# Reading an Antibody Interface on a BolA-Family Protein

The target is a BolA family transcriptional regulator from Pseudomonadota; the chain shown may be one domain of it. The binder is an antibody Fv, made of a heavy and a light variable domain. All structures and binding effects described here are computed, not measured.

Target sequence: MEPSSRQDRITARLEQTFSPTTLTVRDVSAQHYGHAGWREGGETHFEVEILADELTALGRVDAHRRINDALADELEAGLHALQIKVLR

Starting design, heavy then light: VH: QVQLPESGPRLVKPSETLSLTCSVSGEFIFGRGYYWTWIRQHPGKGLEWIGNIINSEFPNYSPSLKTRLTISIDTSKNQFYLRLNSATAADTAVYYCARQLNPAYFSPDGQDETAVWGQGTTVTVSS VL: DIVMTQSPLSLPVTPGEPASISCRSSQSGDEFFFYEYLDWYLQKPGQSPQLLIYLADVRASGVPDRFSGSGSGTYFTLKISRVEAEDVGVYYCMQDTIFGRTFGQGTKVEIK

Co-folded model of the target and the binder:
């Protein structure tokens, strides 16, 4: 059994936490570090686009805090750049 | 109150390395909530982002400067640094260090979202 | 390479009147990730820049509510509902991406 990718873990965590109508998780690390594969070591830069009712009800800072809290384990484990768009 | 005084030589000869230090007080720089940033302003011109660093591992550099540029951090001294190799007259500017928001690590209370800038130091590159 | 274009570059104002500054990003194709990470700064004469607005429309701590930001896609606006004499200086937008930051050219606001 191969380890899950950070992209898969972020996707699963955000789906579990927010039940989003729309979720896009993009690993953009390759633009800085070469190709990111299925292994965790190269997965440091991500973009997230998310539509979820509870996030839409929040101001932008609070929505970012909720997403950061949901991804706390990844942020501690090596997710170094995260850019978020909360759809409305 | 967080302060970020810049220090270093104010006159640099062409082809030498421009080196500046930002000394951070009022906060520890080893946290992940901020980018520690260098910005410059040429005489009579606007602001130019040079680069930043979050902790000791992840500098980001302006594409136009990245071949000459090193940004580093020393958490034990609570300082971060700018080195710009092969200086030319075009590098003459006021240099600022700044603390800028890292959206991946918004603070719990949001009060630290205000960016903090140093006072600026003028560096002249000439013979 | 992202270019941030501000308009106008010079804005003479009368105290008490509104003012508006725009900022347009040259970013295309992937614009859905950039609109939230737009800052506005003011550099008063002889001072370091100070943050006014972040995340396109969130006022920084201590910034008066006469300042407001808005925008979507590649077009953003800073408004001052009633200009005061202390508001003179150069206003900059800055777009933040995870690959770097880019300032606009600046808008000089001055009393006419």
């Amino acid at each position: 059994m191969e380890p899950s990718s950070r992209q898969d873990r972020i996707t699963a965590r955000l789906e579990q936490t927010f039940s989003p109508t729309t979720l896009t998780v993009r690993d953009v690390s390759a633009q800085h570090y070469g190709h990111a594969g299925w292994r965790e070591g190269g997965e440091t830069h991500f973009e997230v686009e998310i539509l979820a009712d509870e996030l839409t009800a929040l101001g932008r800072v609070d929505a970012h805090r909720r997403i950061n809290d949901a991804l706390a384990d990844e942020l501690e484990a090596g997710l170094h750049a995260l850019q978020i768009k909360v759809l409305r | 109150q967080v302060q970020l005084p810049e220090s270093g030589p104010r006159l640099v000869k062409p082809s030498e390395t421009l080196s500046l230090t930002c000394s951070v007080s009022g906060e520890f720089i080893f946290g992940r909530g901020y980018y520690w940033t260098w910005i410059r302003q040429h005489p009579g011109k606007g602001l130019e982002w040079i680069g930043n660093i979050i902790n000791s591992e992840f500098p980001n550099y302006s594409p136009s400067l990245k071949t000459r540029l090193t940004i580093s951090i020393d958490t034990s001294k609570n300082q971060f640094y700018l080195r710009l190799n092969s200086a030319t007259a075009a590098d003459t500017a006021v240099y600022y260090c700044a603390r800028q928001l890292n959206p991946a690590y918004f603070s719990p209370d949001g009060q630290d979202e205000t960016a903090v800038w140093g006072q600026g130091t003028t560096v002249t590159v000439s013979s | 390479d992202i270019v941030m274009t501000q308009s106008p570059l010079s804005l003479p104002v009368t105290p008490g009147e509104p003012a508006s500054i725009s900022c347009r990003s040259s970013q295309s194709g992937d614009e859905f990730f950039f609109y939230e990470y737009l800052d506005w700064y003011l550099q008063k004469p002889g001072q370091s820049p100070q943050l006014l607005i972040y995340l396109a429309d969130v006022r920084a701590s201590g910034v008066p509510d006469r300042f407001s930001g808005s925008g979507s896609g590649t077009y953003f606006t800073l408004k001052i509902s009633r200009v005061e004499a202390e508001d003179v200086g150069v206003y900059y937008c800055m777009q933040d991406t995870i690959f770097g930051r880019t300032f606009g050219q600046g808008t000089k606001v001055e009393i006419k």

Residues are numbered sequentially along each chain shown, not by an antibody scheme.

The starting design straddles a helix and a strand of the target. Heavy CDR-H3 lies along the helix: the backbones of P103 and A104 hydrogen-bond to target N68, those of S107 and P108 to target R65, and F106 rests against target V61 and H64. Heavy R32 forms a salt bridge with target E76. The light chain covers the strands with CDR-L1, where F33 and Y37 do much of the work, and reaches target R60 through L55 and D57 in CDR-L2. In CDR-L3, I98 and F99 fill a greasy patch around target V28.

Each step below changes the best design so far, called the parent. A variant replaces the parent only if it is predicted to bind better. Try guessing each result from the old contacts before reading on.

## 1. Heavy G110D

G110 sits in CDR-H3 and has only a slight contact with target R65. The substitution adds a short, negatively charged side chain.

The result is a predicted loss, so the parent is unchanged. D110 has no reliably modelled position. An acid near an arginine looks attractive on paper, but no such pairing appears, and the contacts do not explain the loss.

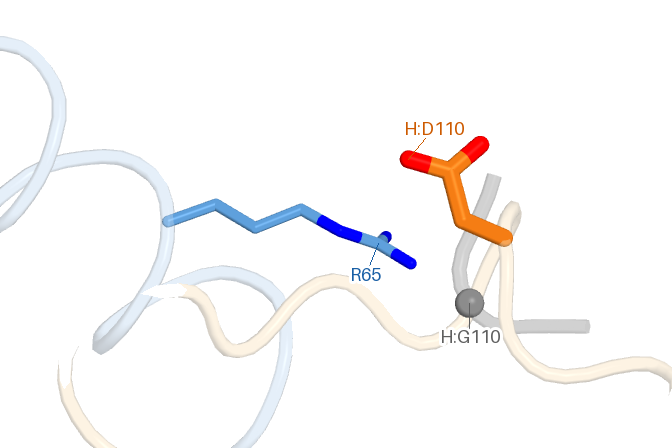
Heavy G110D laid onto the earlier design's pose, with the old side chain in gray, the new one in orange and target R65 in blue. Each close-up shows one of several predicted models, with close polar atoms joined by dashes; the text follows the consensus of the predictions, so the two can differ.

## 2. Heavy Y105H and F106L

Both residues are in CDR-H3. Y105 lies against target L75, and F106 against target V61 and H64. The substitutions replace two large aromatic side chains with smaller ones.

Together they are predicted to be damaging, and the parent stays. Neither new side chain is placed with confidence. Lost aromatic surface is a likely reason, though the pair cannot show which position matters more.

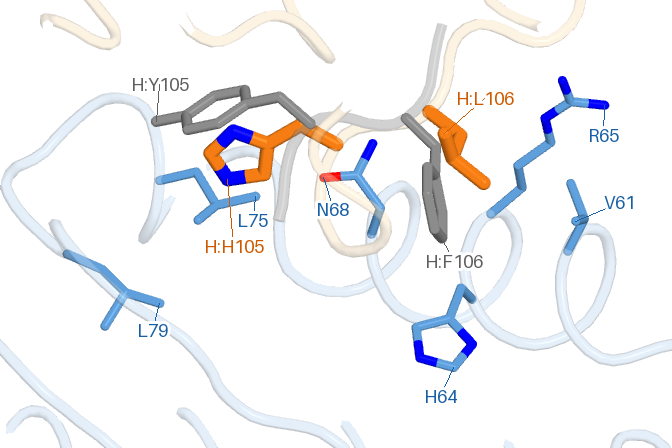
Heavy Y105H and F106L, with target V61, H64, R65, N68, L75 and L79.

## 3. Light F32P and A56L

F32, in CDR-L1, leans on target K85. A56, in CDR-L2, has no lasting contact with the target. One substitution removes an aromatic ring; the other enlarges a small side chain.

The pair brings a predicted gain and becomes the new parent. P32 makes no lasting contact, while L56 just reaches target R60. Elsewhere, light I98 gains target F46 and light Y35 loses target K85. The larger L56 may help by offering more surface near R60, but the two substitutions share the credit.

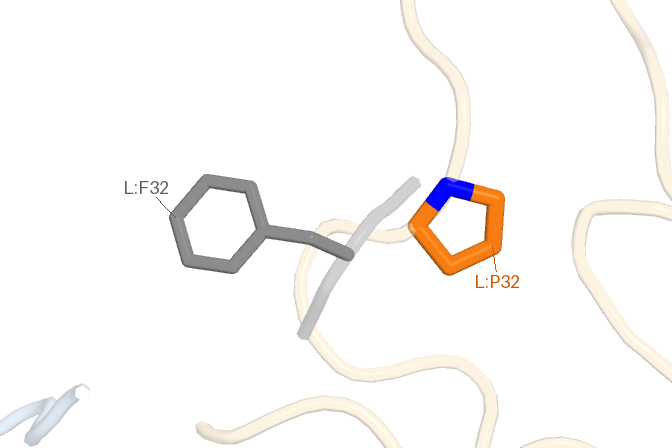
Light F32P, with the old binder laid onto the new pose and no target residue close enough to be drawn.

## 4. Light L55G

L55 is in CDR-L2. Its backbone hydrogen-bonds to target R60, and its side chain rests on target V61 and H64. Glycine removes that side chain entirely.

This is a large predicted loss, and the parent is kept. G55 cannot be placed with confidence. The likely reason is the missing greasy side chain, which had covered V61 and H64.

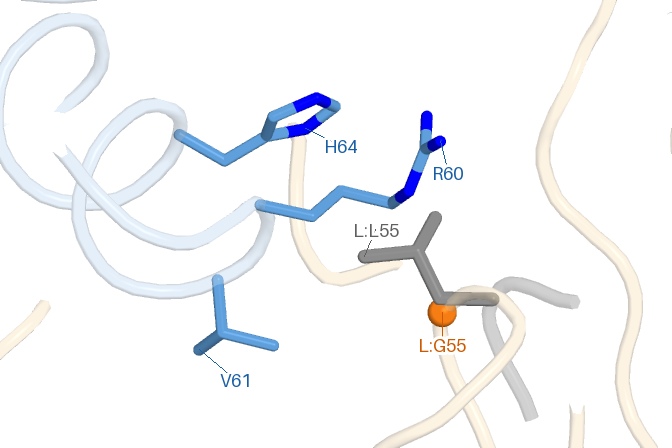
Light L55G, with target R60, V61 and H64.

## 5. Heavy G110S

This step returns to G110 in CDR-H3, whose backbone hydrogen-bonds to target R65 in the current parent. Serine is small and polar, with no charge.

The substitution is predicted to be tolerated, with no clear change, so the parent remains. S110 has no lasting contact of its own. Heavy F58 gains contact with target R39, and the backbone of light I98 gains a hydrogen bond to target H32. The bond from G110 to R65 therefore seems dispensable, perhaps because serine is small enough to fit.

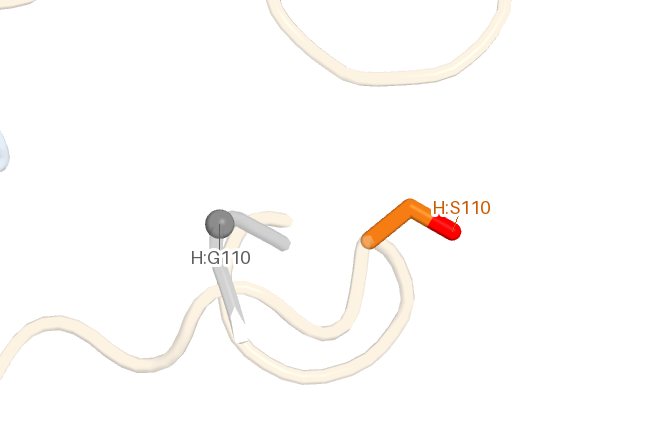
Heavy G110S, with the old binder laid onto the new pose and no target residue close enough to be drawn.

## 6. Heavy N60T and S107D

N60, in CDR-H2, hydrogen-bonds to target H32. S107, in CDR-H3, hydrogen-bonds to target R65 through its backbone. The substitutions bring a threonine and a negatively charged aspartate.

The combination gives a predicted loss and is set aside. Neither new residue keeps a lasting contact, and light I98 also loses target F46. The two lost hydrogen bonds probably contribute, in shares this pair cannot reveal.

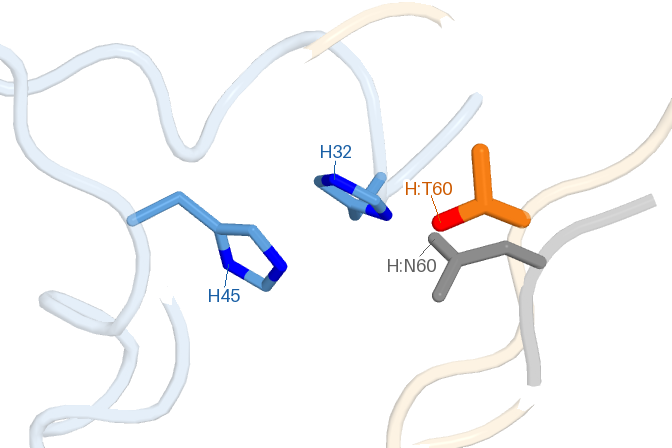
Heavy N60T, with target H32 and H45.

## 7. Light Y37S and F99Y

Y37, in CDR-L1, has a central role: its side chain hydrogen-bonds to target H64 and to the backbone of target I84, and lies against H64 and Q83. F99, in CDR-L3, touches target V28, Q31, H32 and H45. Serine is far smaller than tyrosine, whereas F99Y only adds a hydroxyl group.

The pair is predicted to be strongly damaging, and the parent stands. Neither new side chain has a confident position. The loss of Y37's ring and its reach is a plausible cause, but F99Y changes at the same time.

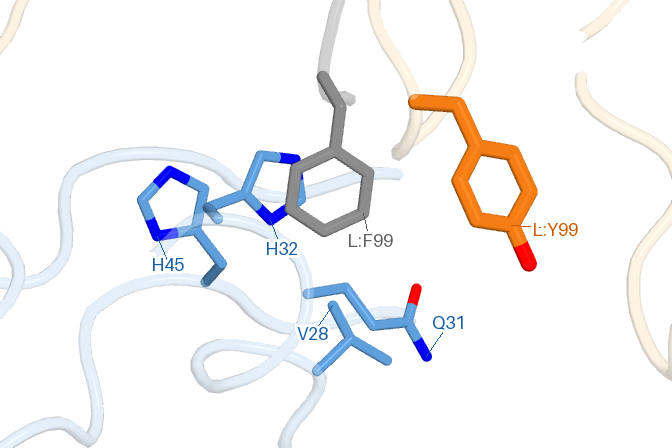
Light F99Y, with target V28, Q31, H32 and H45.

## 8. Heavy P59S and light V58L

Heavy P59, in CDR-H2, grazes target H32. Light V58, in CDR-L2, rests on target V61. The second substitution keeps a greasy side chain but makes it longer.

The pair is predicted to be tolerated, with binding about level, and the parent is retained. S59 now grazes target A36, and L58 touches target R60 and V61 only lightly. Several neighbors loosen: heavy I54 leaves H80, light Y37 stops resting on H64, and light L55 loses V61. Keeping position 58 greasy may soften the effect, though the contacts alone would suggest a loss.

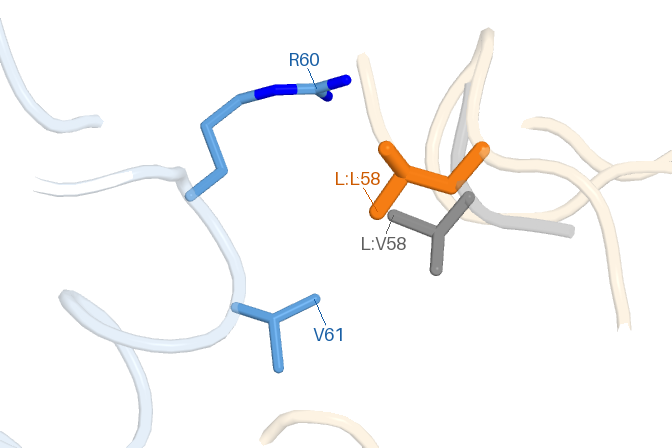
Light V58L, with target R60 and V61.

## 9. Heavy E57G and light F99Y

Heavy E57, in CDR-H2, only grazes target H80. Light F99 touches target V28, Q31, H32 and H45, as before, and again becomes tyrosine.

Predicted binding hardly moves, so the parent carries on. G57 has no lasting contact. Y99 stays on V28, Q31 and H32 and adds a hydrogen bond to Q31. The backbone of light I98 gains a hydrogen bond to H32, while its side chain loses F46. Tyrosine keeps the aromatic ring, which probably explains why it fits. This result also points to Y37S as the main problem in step 7, unless E57G is masking a cost.

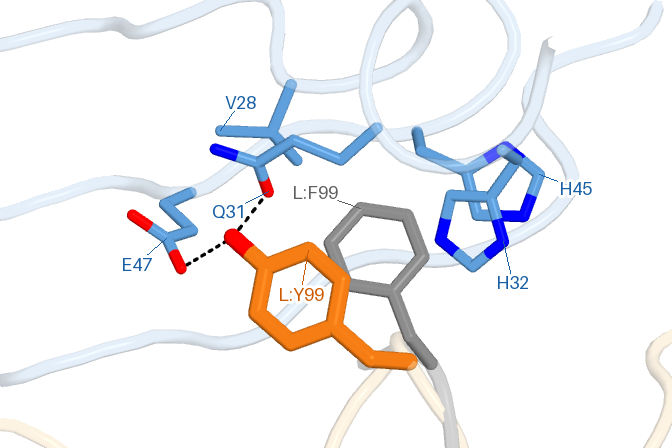
Light F99Y, with target V28, Q31, H32, H45 and E47.

## 10. Heavy A104N

A104, in CDR-H3, hydrogen-bonds to target N68 through its backbone. Asparagine keeps that backbone and adds a compact polar side chain.

This single substitution is a predicted gain and defines the new parent. N104 keeps the bond to N68, its side chain hydrogen-bonds to the backbone of target L82, and it rests on L75 and L82. Heavy Y61 gains target A36, while heavy I54, F58 and Y105 lose H80, H45 and L75 respectively. The new polar bond to L82 is the likeliest benefit.

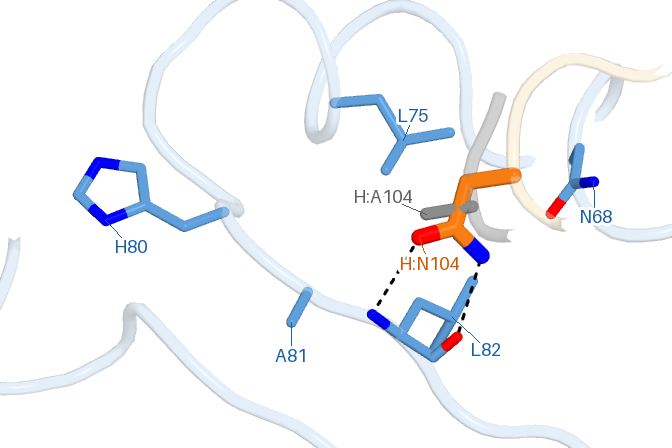
Heavy A104N, with target N68, L75, H80, A81 and L82.

## 11. Light T97A

T97, in CDR-L3, has no lasting contact with the target. Alanine is slightly smaller and lacks the hydroxyl group.

The substitution is predicted to be tolerated, and the parent does not change. A97 grazes target Q83. Nearby, the backbone of light I98 gains a hydrogen bond to Q83 and light F99 gains V28, while heavy Y61 loses A36. A side chain that does little at the interface can probably be trimmed at little cost.

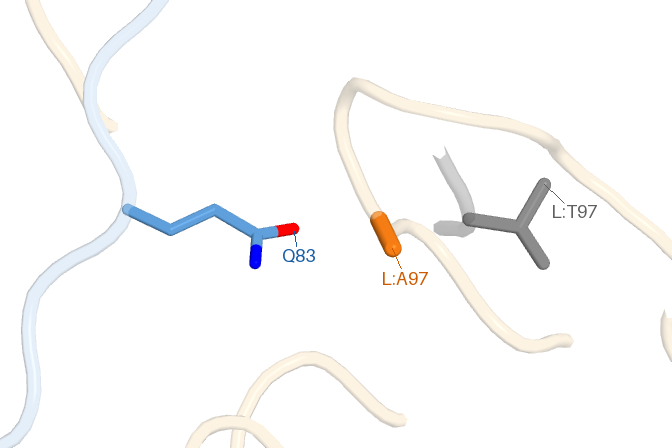
Light T97A, with target Q83.

## 12. Heavy N104Y and Y105F

N104 holds target N68 through its backbone and the backbone of target L82 through its side chain, and rests on L75 and L82. Its neighbor Y105 grazes target N68, L75 and E76. The substitutions put a large aromatic at 104 and remove a hydroxyl group at 105.

The result is a large predicted loss, and the parent survives. Y104 rests on L82 and Q83 but has neither of N104's hydrogen bonds. F105 gains firmer contact with N68 and L75, and the backbone of F106 picks up N68 as that of P103 lets it go. The lost hydrogen bonds at 104 may outweigh the added surface, but this pair cannot separate the two positions.

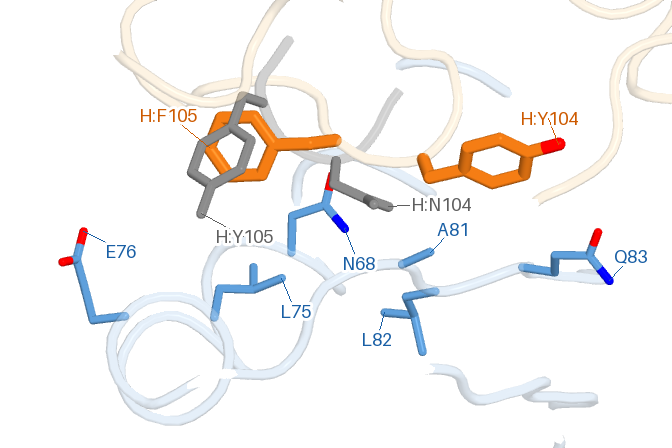
Heavy N104Y and Y105F, with target N68, L75, E76, A81, L82 and Q83.

## 13. Heavy N104L and light V58I

N104 has the same contacts as in step 12, and light V58 rests on target V61. Leucine is similar in size to asparagine but cannot form side-chain hydrogen bonds. V58I is a mild enlargement.

The pair is predicted to be severely damaging, so the parent holds. L104 keeps only the backbone bond to N68, and I58 grazes R60 and V61. Gains elsewhere, with heavy Y105 on L75 and light F34 on I84 and K85, do not make up for it. Losing the polar side chain at 104 is the likelier cause, though V58I has not been tested alone.

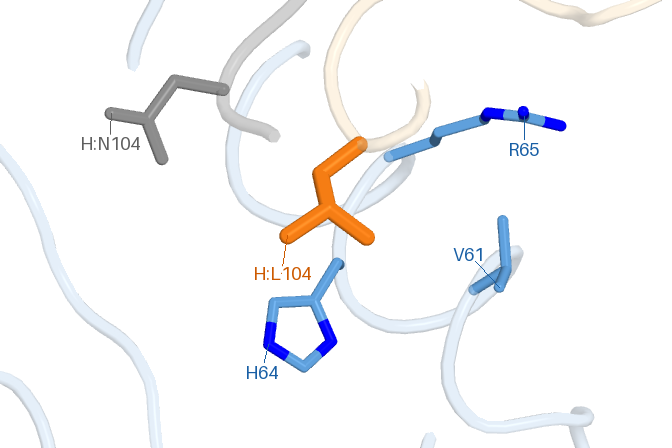
Heavy N104L, with the old binder laid onto the new pose and target V61, H64 and R65.

## 14. Light D57Y

D57, in CDR-L2, forms a salt bridge with target R60. Tyrosine is larger and aromatic but carries no negative charge.

This is a predicted loss, and the parent is unchanged. Y57 still hydrogen-bonds to R60 and rests on it, and heavy R32 gains a hydrogen bond to the backbone of target L75. The missing charge opposite a positive arginine is the likely reason.

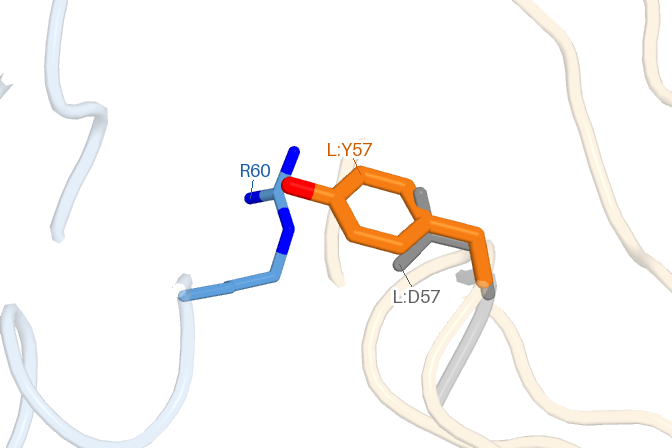
Light D57Y, with target R60.

## 15. Heavy F58Y and S107R

F58, in CDR-H2, lies against target G37 and H80. S107, in CDR-H3, hydrogen-bonds to target R65 through its backbone. F58Y adds a hydroxyl group; S107R adds a long, positively charged side chain.

The two together are predicted to be advantageous and form the new parent. Y58 stays on H80, and R107 keeps the backbone bond to R65. On the light chain, the backbone of F33 gains a hydrogen bond to E47 and F34 gains V48 and E49, while F33 loses R26. Heavy P59 and Y61 lose A36. The contacts do not show which substitution helps, and an arginine near R65 is no obvious charge match.

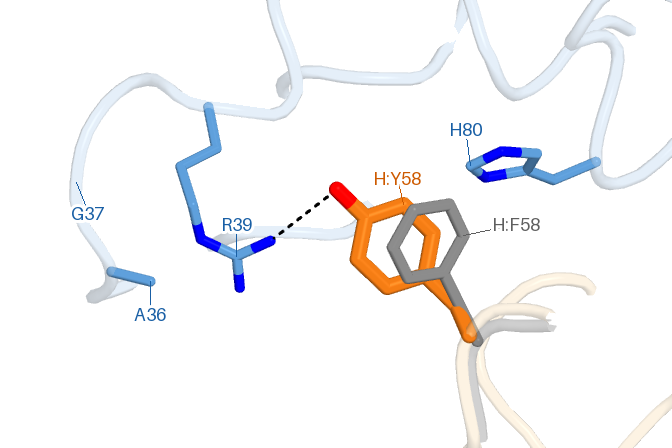
Heavy F58Y, with target A36, G37, R39 and H80.

## 16. Heavy N104Y

Tyrosine returns at 104, this time alone. N104 still bonds to target N68 through its backbone and to the backbone of L82 through its side chain, and rests on L75 and L82.

Again there is a large predicted loss, and the parent stays. Y104 is not short of contacts: it keeps the backbone bond to N68, hydrogen-bonds to Q83 and rests on A81, L82 and Q83. What disappears is the bond to L82's backbone, along with light-chain contacts to E47, Q83 and R60. Tyrosine's bulk may disturb the wider fit. Since it fails alone, Y105F is not needed to explain step 12.

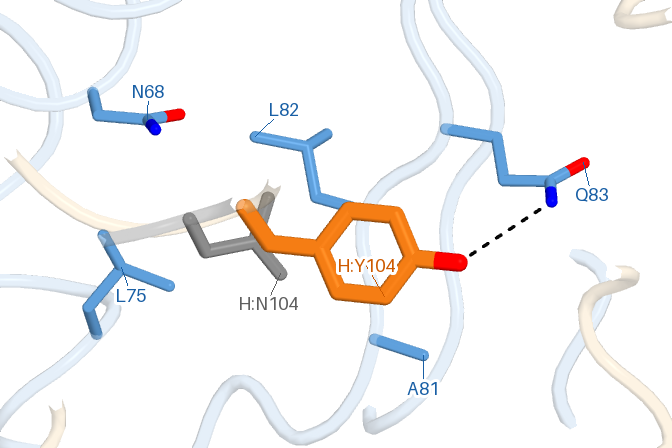
Heavy N104Y, with target N68, L75, A81, L82 and Q83.

## 17. Heavy R32Y and light L55S

Heavy R32, in CDR-H1, now only grazes target L75 and E76. Light L55 hydrogen-bonds to target R60 through its backbone and rests on R60 and H64. The substitutions remove a positive charge and a greasy side chain.

The pair is predicted to be strongly damaging, leaving the parent in place. Neither new residue is confidently positioned. Given step 4, the small polar serine at 55 is a likely contributor, but R32Y may add to the harm.

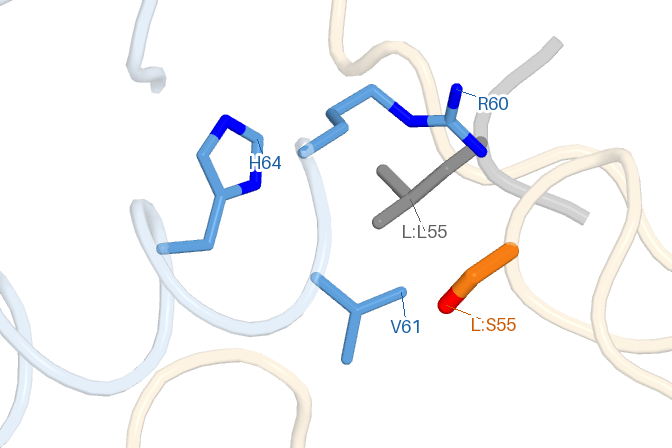
Light L55S, with target R60, V61 and H64.

## The final design

The best design is the parent from step 15. It carries light F32P and A56L and heavy A104N, F58Y and S107R, and is predicted to bind far better than the start.

Final design, heavy then light: VH: QVQLPESGPRLVKPSETLSLTCSVSGEFIFGRGYYWTWIRQHPGKGLEWIGNIINSEYPNYSPSLKTRLTISIDTSKNQFYLRLNSATAADTAVYYCARQLNPNYFRPDGQDETAVWGQGTTVTVSS VL: DIVMTQSPLSLPVTPGEPASISCRSSQSGDEPFFYEYLDWYLQKPGQSPQLLIYLLDVRASGVPDRFSGSGSGTYFTLKISRVEAEDVGVYYCMQDTIFGRTFGQGTKVEIK

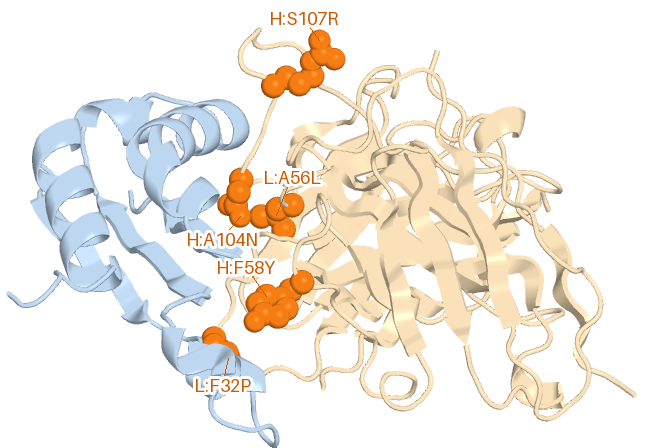
The whole final complex, with the target in pale blue, the binder in pale orange and the side chains that differ from the start as orange spheres.

## What this target wants from a binder

The predictions favor a binder that grips both the helix around target R60 to N68 and the strand around L82 to K85. Heavy 104 gives the clearest lesson. It favors a compact polar side chain: asparagine improves on alanine and bonds to L82's backbone, while tyrosine fails even with many contacts. Leucine also fails, though it was tried alongside another substitution.

Around target R60, light 55 calls for a greasy side chain such as leucine, since glycine alone is costly and serine fails in a pair. Light 57 favors a negative charge to meet the arginine. Light Y37 appears to need its large, hydrogen-bonding ring, while light 99 seems to accept either phenylalanine or tyrosine; both readings rest on paired substitutions.

Heavy 105 and 106 probably favor aromatics, though they were shrunk only together. Heavy 110 accepts glycine or serine but not aspartate. At heavy 107, arginine appears in a winning pair and aspartate in a losing one, so the preference is suggestive only. The same doubt covers Y58 on the heavy chain and P32 and L56 on the light.

The main things to avoid are stripping greasy side chains from the helix contact, giving up the charge opposite R60, and forcing bulk into position 104. More contacts do not always mean better predicted binding.